How can a small protein grip a surface where exposed strands carry long, positively charged side chains beside small hydrophobic ones? That is the problem posed by this site on uL24, a protein of the bacterial large ribosomal subunit.

Target sequence: MAGLKRIRKNDEVIVIAGRDRGKRGRVTLVDAERNRVVIEGVNLVKRHTKPNPQKQVQGGIVEQEAAIHASNVMLVDPVSGKRTRVGMRTESDGRKVRVSRRKDGGVIDK

Starting minibinder, 71 residues: GSEDNPVQFFVKDKNGNAKEIHEADSDKSAAEIMLELEEKGLDYEIIVAKEEDYLEVVKEYPKLVEERKKQ

Computed backbone of the complex, before any changes:
């Protein structure tokens, strides 16, 4: 998978390890350098917003998905709806796309 | 557990979109990350699983700032 990031924003993924194992959700943030992802509905914790005296904003607490390590998730193949390993295919226009490595899977980068 | 949910910092770009996720570990504490982000003038939010973790960061951060001034 060199030259193509496995997990991208808006992918559907499933958590395969840790306390959220088995949960599915859409990726909202990827930090590929630090190998972290944020997934809707996964790893909900509290966010403390920093006070901003210039805007007269008091700091606050809201629920927020904390990041998890990208190694703890797999993509969900959009055709089969099942977890999948990812391969790469070069399209006729030269574009490289991610594909499911499942026999019943499809193209991920539609 | 708290080791499963370390303190995280979501660093924002100038448009308010999160771009980087820094996470406390055995090599760098949350207060140290906070100091580095403040020194760079970056906009960030602090994500904690428990209120106690947030209180620890706010307690330790000023101590670290004072120690940095002595160096």
């Amino acid at each position: 998978m060199a030259g193509l990031k496995r997990i991208r924003k808006n992918d559907e993924v499933i958590v395969i390890a840790g306390r959220d194992r088995g949960k599915r959700g859409r990726v909202t943030l990827v930090d590929a350098e630090r190998n972290r992802v944020v997934i809707e509905g996964v790893n909900l914790v509290k966010r403390h917003t920093k006070p901003n005296p210039q805007k007269q904003v008091q700091g606050g607490i809201v629920e927020q998905e904390a990041a998890i390590h990208a190694s703890n998730v797999m993509l969900v193949d959009p055709v089969s709806g099942k977890r999948t390993r990812v391969g790469m295919r070069t399209e006729s226009d030269g574009r490289k796309v991610r594909v499911s490595r499942r026999k019943d899977g499809g193209v991920i980068d539609k | 557990g708290s080791e499963d949910n370390p303190v995280q910092f979501f660093v924002k770009d100038k448009n308010g979109n999160a771009k980087e996720i820094h996470e406390a570990d055995s090599d760098k504490s949350a207060a140290e990350i906070m100091l580095e982000l403040e020194e760079k003038g970056l906009d960030y939010e602090i994500i904690v699983a428990k209120e106690e973790d947030y209180l620890e960061v706010v307690k330790e951060y000023p101590k670290l700032v004072e120690e940095r001034k002595k160096q």

The structures here are computed, so read every effect on binding as a prediction, not a measurement.

At the start, the binder's third strand pairs with the backbone of target K46 and H48, while its first two strands cover target L29, V38, A66 and A67. All mutations are in the binder, and each variant is compared with the working design, the best one so far.

Problem: What does I47→F do in the third strand?

Solution: By the model, this variant is far more likely to bind. Isoleucine rests against target R47, Q64 and A66; phenylalanine keeps those neighbors and also reaches V45 and E65. The broad ring probably covers this patch more fully. Contacts shift elsewhere too, with binder D4 and N5 now hydrogen-bonding to target R19. This becomes the working design.

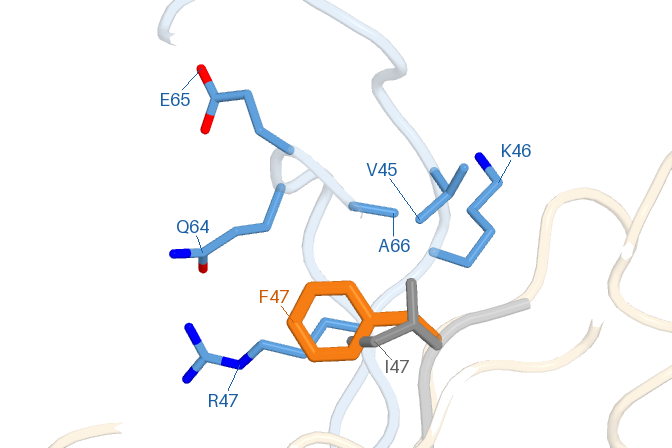
I47→F beside target V45, R47, Q64, E65 and A66, with the old side chain gray, the new one orange and target residues blue. Each close-up shows one of several predicted models, with close polar atoms joined by dashes; only those that persist from model to model count as bonds in the text.

Problem: How does F10→L + V48→T + P62→K fare?

Solution: The model makes binding far less likely. In the first strand, binder F10 lies against target L29, V38 and A66, whereas leucine only grazes L29. Binder T48 adds a hydrogen bond to target H48, and position 62 has no lasting target contact either way. Lost hydrophobic cover is the likeliest cause, though it is not isolated.

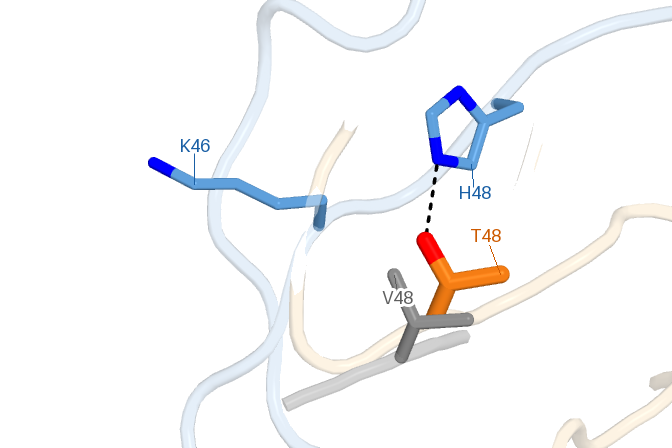
V48→T with target K46 and H48.

Problem: What follows from E51→R in the second helix?

Solution: The variant is less likely to bind, by the model. Glutamate hydrogen-bonds to target H48, while arginine merely brushes H48 and I61. Beyond the lost bond, a positive charge may be unwelcome along this already basic stretch of the target.

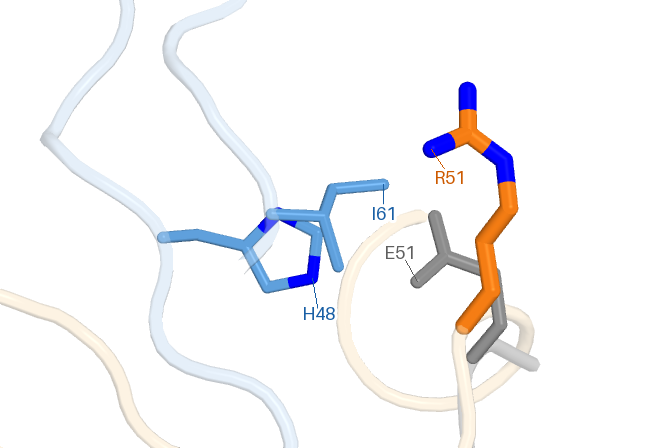
E51→R with target H48 and I61.

Problem: What happens with Y44→E in the third strand?

Solution: Predicted binding becomes far less likely. The tyrosine lies against target K50, and with glutamate the binder cannot be placed reliably. An acid might seem a natural partner for lysine, but the ring probably offers something glutamate cannot: a flat face for the lysine's hydrocarbon stem.

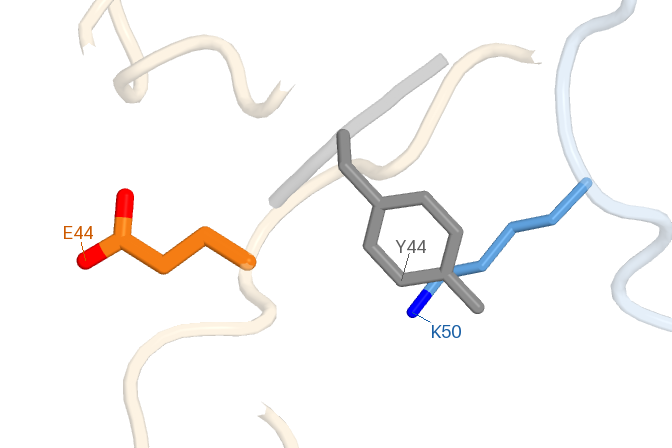
Y44→E near target K50, with the variant laid onto the earlier design's pose.

Problem: What is the effect of Q8→V + F10→I + A18→L?

Solution: This combination is far less likely to bind in the model, and its position on the target is uncertain. In the working design, binder Q8 hydrogen-bonds to the backbone of target A67, F10 covers the hydrophobic patch, and loop residue A18 skims target L29. Valine cannot make that side-chain bond and isoleucine lacks the ring's breadth, so either may contribute.

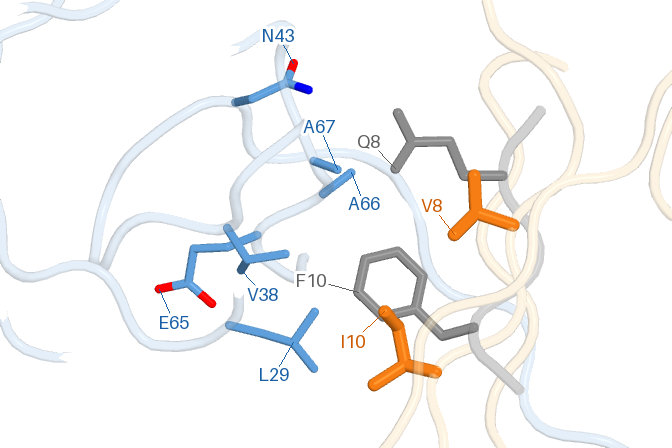
F10→I and Q8→V with target L29, V38, A66 and A67.

Problem: How does E23→W + E45→Q + A49→L compare?

Solution: The model rates it far less likely to bind. Binder W23 spreads over target R36, A67, I68 and H69, and binder L49 settles against target R19 and V45. However, the salt bridge from position 23 to target R36 disappears, and that from position 45 to target R47 becomes a hydrogen bond. Added surface apparently does not repay the lost charge pairing.

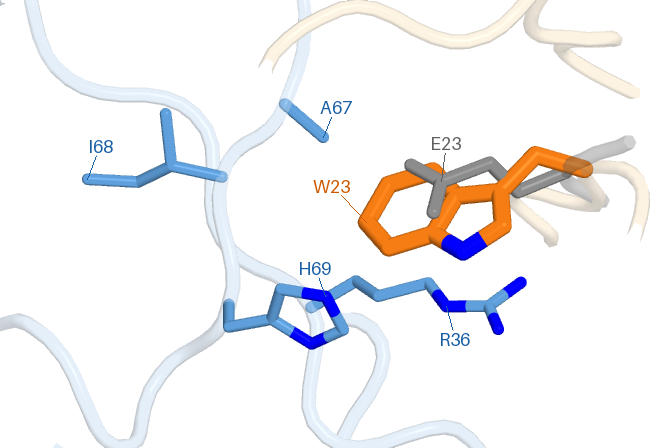
E23→W with target R36, A67, I68 and H69.

Problem: What comes of A18→T + K19→L + I21→V, in and just before the second strand?

Solution: Binding is far less likely by the model, which finds no dependable arrangement. Binder A18 and K19 make only glancing contacts beforehand, but I21 sits against target L29 and A67 and bonds through its backbone to target D31. Shortening it may loosen that fit, although the other mutations could share the blame.

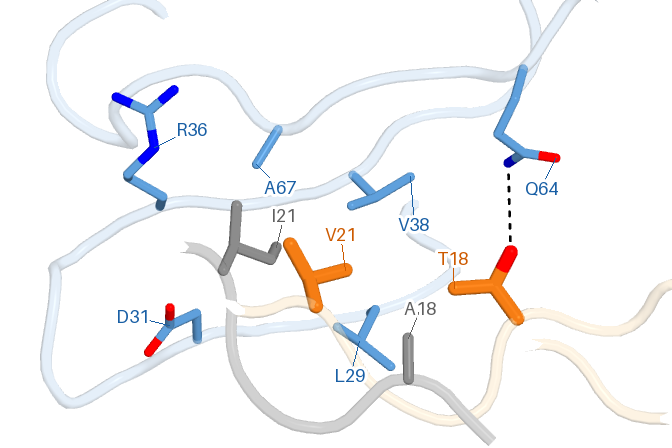
I21→V and A18→T with target L29, D31, R36 and A67.

Problem: Where does E20→R + E38→H + E45→K lead?

Solution: It gives a variant predicted to be far less likely to bind. The original glutamates form salt bridges with target R34, K50 and R47, respectively. No trustworthy complex emerges once they are replaced, plausibly because attraction is removed and positive side chains would now face the target's arginines.

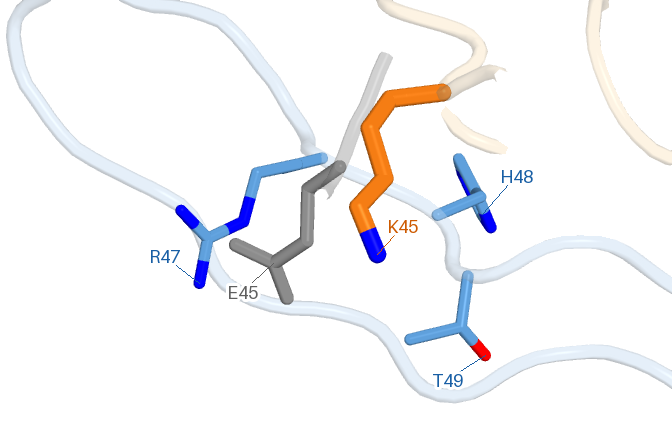
E45→K with target R47, H48 and T49.

Problem: What does I46→M do in the third strand?

Solution: It leaves the design less likely to bind, according to the model. The backbone bond to target H48 survives and methionine reaches target P51, while binder E51 loses its hydrogen bond to target H48. With other contacts gained, these changes do not clearly explain the result. Perhaps a side chain branched near the backbone, like isoleucine, supports the strand better.

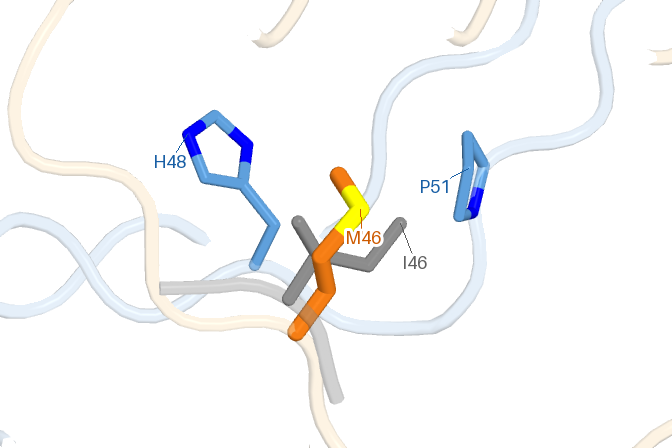
I46→M with target H48 and P51.

Problem: What about E45→D, one position earlier?

Solution: The model finds this variant more likely to bind. Aspartate keeps glutamate's contact and salt bridge with target R47 and also meets target T49. The shorter acid may hold its charge closer to the paired strands, with less flexibility to give up. D45 joins F47 in the working design.

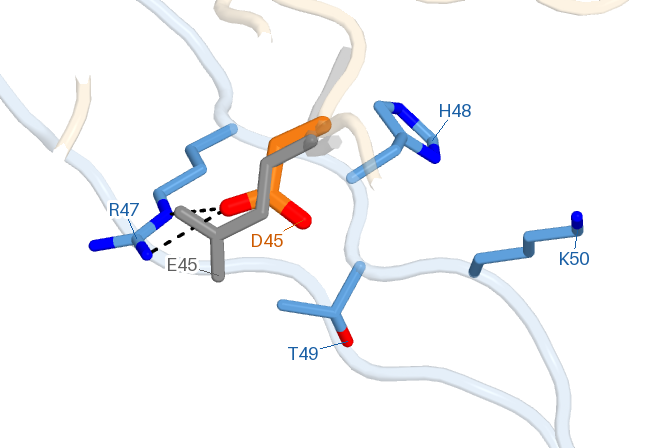
E45→D with target R47, H48, T49 and K50.

Problem: How does D45→A change the picture?

Solution: Modelled binding is now far less likely. Alanine still touches target R47 but loses the salt bridge and the contact with target T49. A new backbone bond between binder Y44 and target K50 does not compensate. Because this mutation stands alone, it is good evidence that the acidic group matters here.

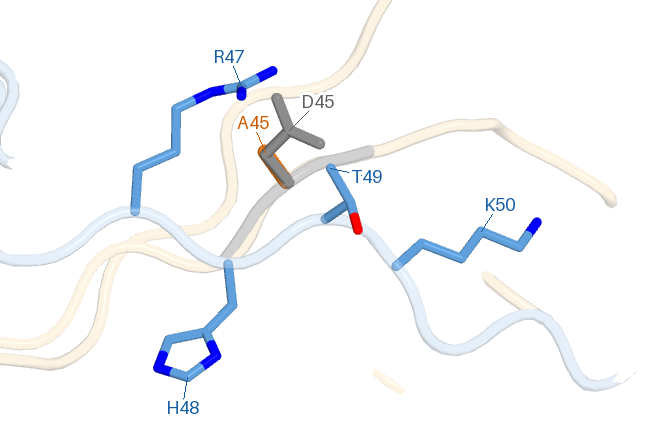
D45→A with target R47, H48, T49 and K50.

Problem: What results from D4→E + I46→V + V48→T?

Solution: Together they make binding more likely, by the model. Binder V46 and T48 keep the backbone bonds to target H48 and K46, and both now lean against that histidine, with threonine adding a hydrogen bond to it. Binder E51 trades its own bond to the histidine for contact with target I61, and position 4 stays marginal. A closer fit around target H48 may explain the gain, but no single mutation can claim it. All three enter the working design.

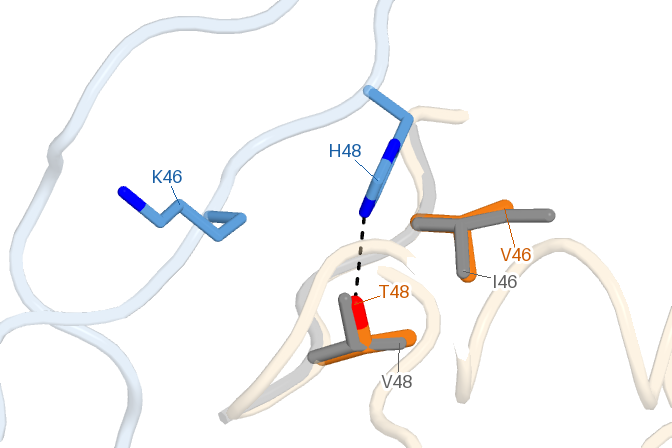
V48→T and I46→V with target K46 and H48.

Problem: How does N5→Y + D45→F + E51→M fare?

Solution: By the model it is far less likely to bind, with no convincing placement. Beforehand, binder N5 hardly reaches target R19, binder D45 pairs with target R47, and binder E51 touches target I61. Removing the acid at 45 is a reasonable suspect given the alanine result, though two other residues change with it.

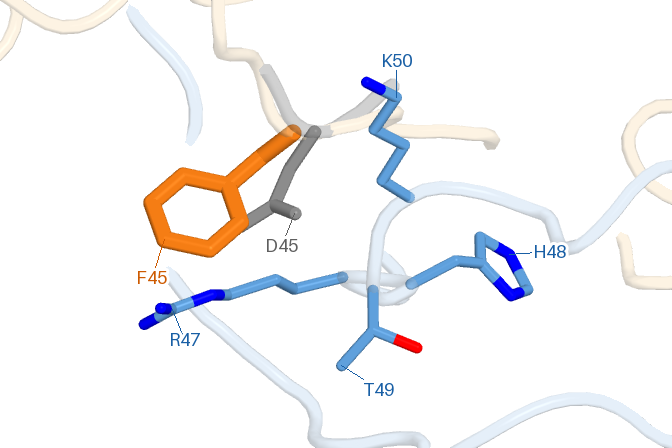
D45→F with target R47, H48, T49 and K50.

Problem: What does Y54→Q do in the second helix?

Solution: The prediction is a design far less likely to bind. Tyrosine rests on target H48; glutamine keeps that contact, adds a hydrogen bond to it and reaches target P51. The contacts alone do not explain the drop. The ring may shield the histidine better or help seat the binder's own helix.

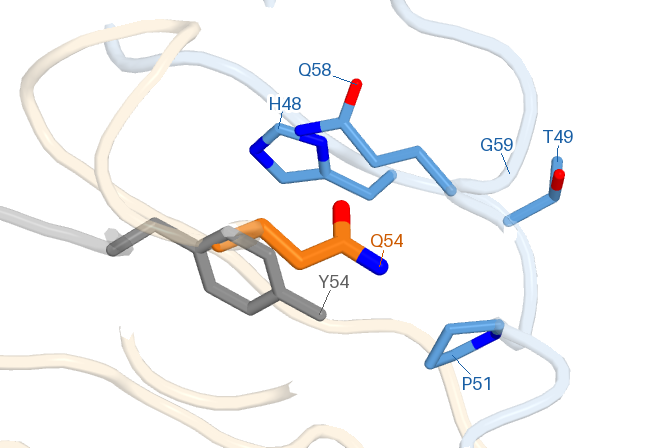
Y54→Q with target H48, T49 and P51.

Problem: What happens with F10→I + Y44→Q + F47→N?

Solution: This variant is far less likely to bind, and the model cannot settle on a complex. The mutations remove the rings that cover target L29 and V38, target K50, and the target patch around V45 and Q64. Their effects cannot be separated, but the result agrees with the earlier single mutations favoring aromatics at binder positions 44 and 47.

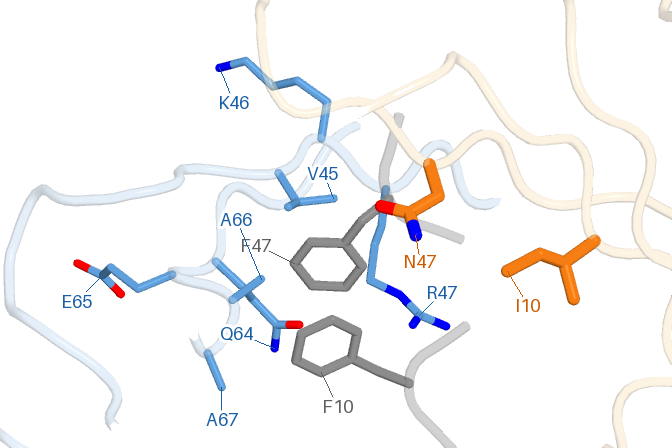
F47→N and F10→I with target V45, R47, Q64, E65 and A66.

Problem: What is the effect of E20→D + I21→Q + Y54→F?

Solution: The model judges binding far less likely and leaves the new contacts uncertain. In the working design, binder E20 pairs with target R34, binder I21 nestles among target L29, R36 and A67, and binder Y54 meets target H48. A polar glutamine in a largely hydrophobic spot may be costly, but the shorter acid or missing hydroxyl could also matter.

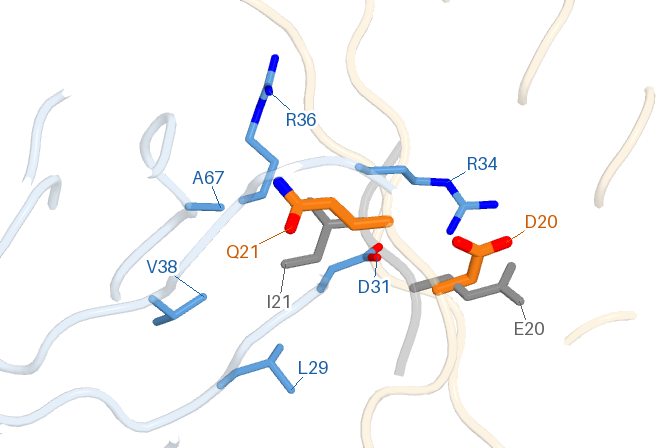
I21→Q and E20→D near target L29, R34, R36 and A67, with the variant laid onto the earlier design's pose.

Problem: How does E23→P + Y44→M + D45→E compare?

Solution: It is far less likely to bind by the model, which offers no reliable docking. Proline removes the acid that pairs with target R36 and may distort the binder's second strand. Methionine replaces the ring against target K50, and glutamate restores the less favored partner for target R47. Each could contribute, and the working design stays as it is.

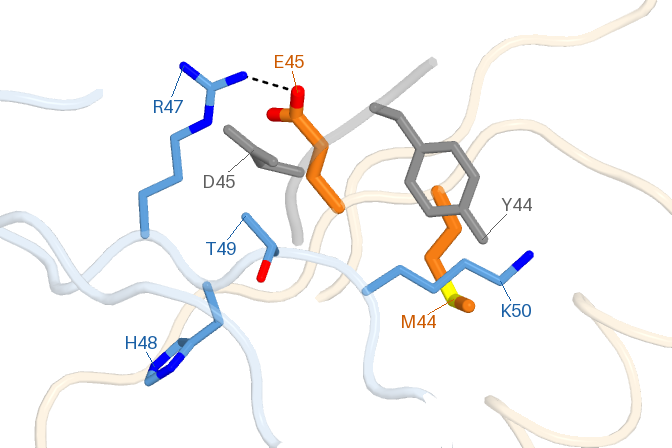
D45→E and Y44→M with target R47, H48, T49 and K50.

The best design overall carries D4→E + E45→D + I46→V + I47→F + V48→T. By the model it is far more likely to bind than the start, and its interface is predicted with confidence.

Final sequence: GSEENPVQFFVKDKNGNAKEIHEADSDKSAAEIMLELEEKGLDYDVFTAKEEDYLEVVKEYPKLVEERKKQ

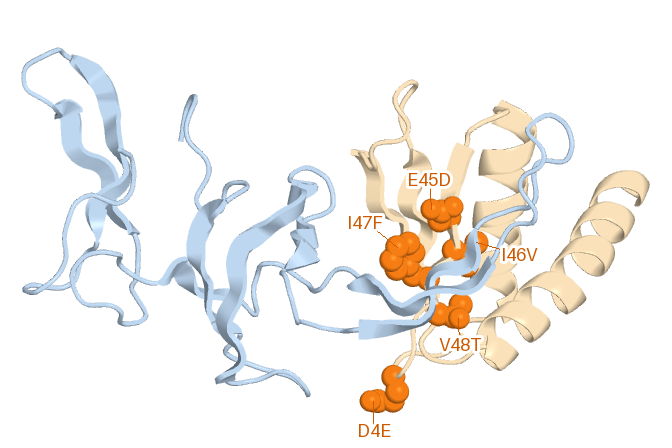
The whole final complex, with the target pale blue, the binder pale orange and side chains that differ from the start as orange spheres.

The predictions favor a binder whose third strand pairs with the backbone of target K46 and H48. Along that strand, they prefer tyrosine at 44 against target K50, aspartate at 45 against target R47, and phenylalanine at 47 across target V45, Q64, E65 and A66. Small branched residues at 46 and 48, valine and threonine as tested together, join binder Y54 around target H48.

Beside the strand, the predictions favor hydrophobic cover from binder F10 and I21 near target L29, with acids at binder positions 20, 23 and 38 facing target R34, R36 and K50, although this evidence comes from combined mutations. They argue against removing the aromatic rings, neutralizing the salt-bridging acids or bringing positive charge to this basic surface. Extra contacts alone do not make predicted binding more likely: each side chain has to suit the shape and charge of the patch it meets.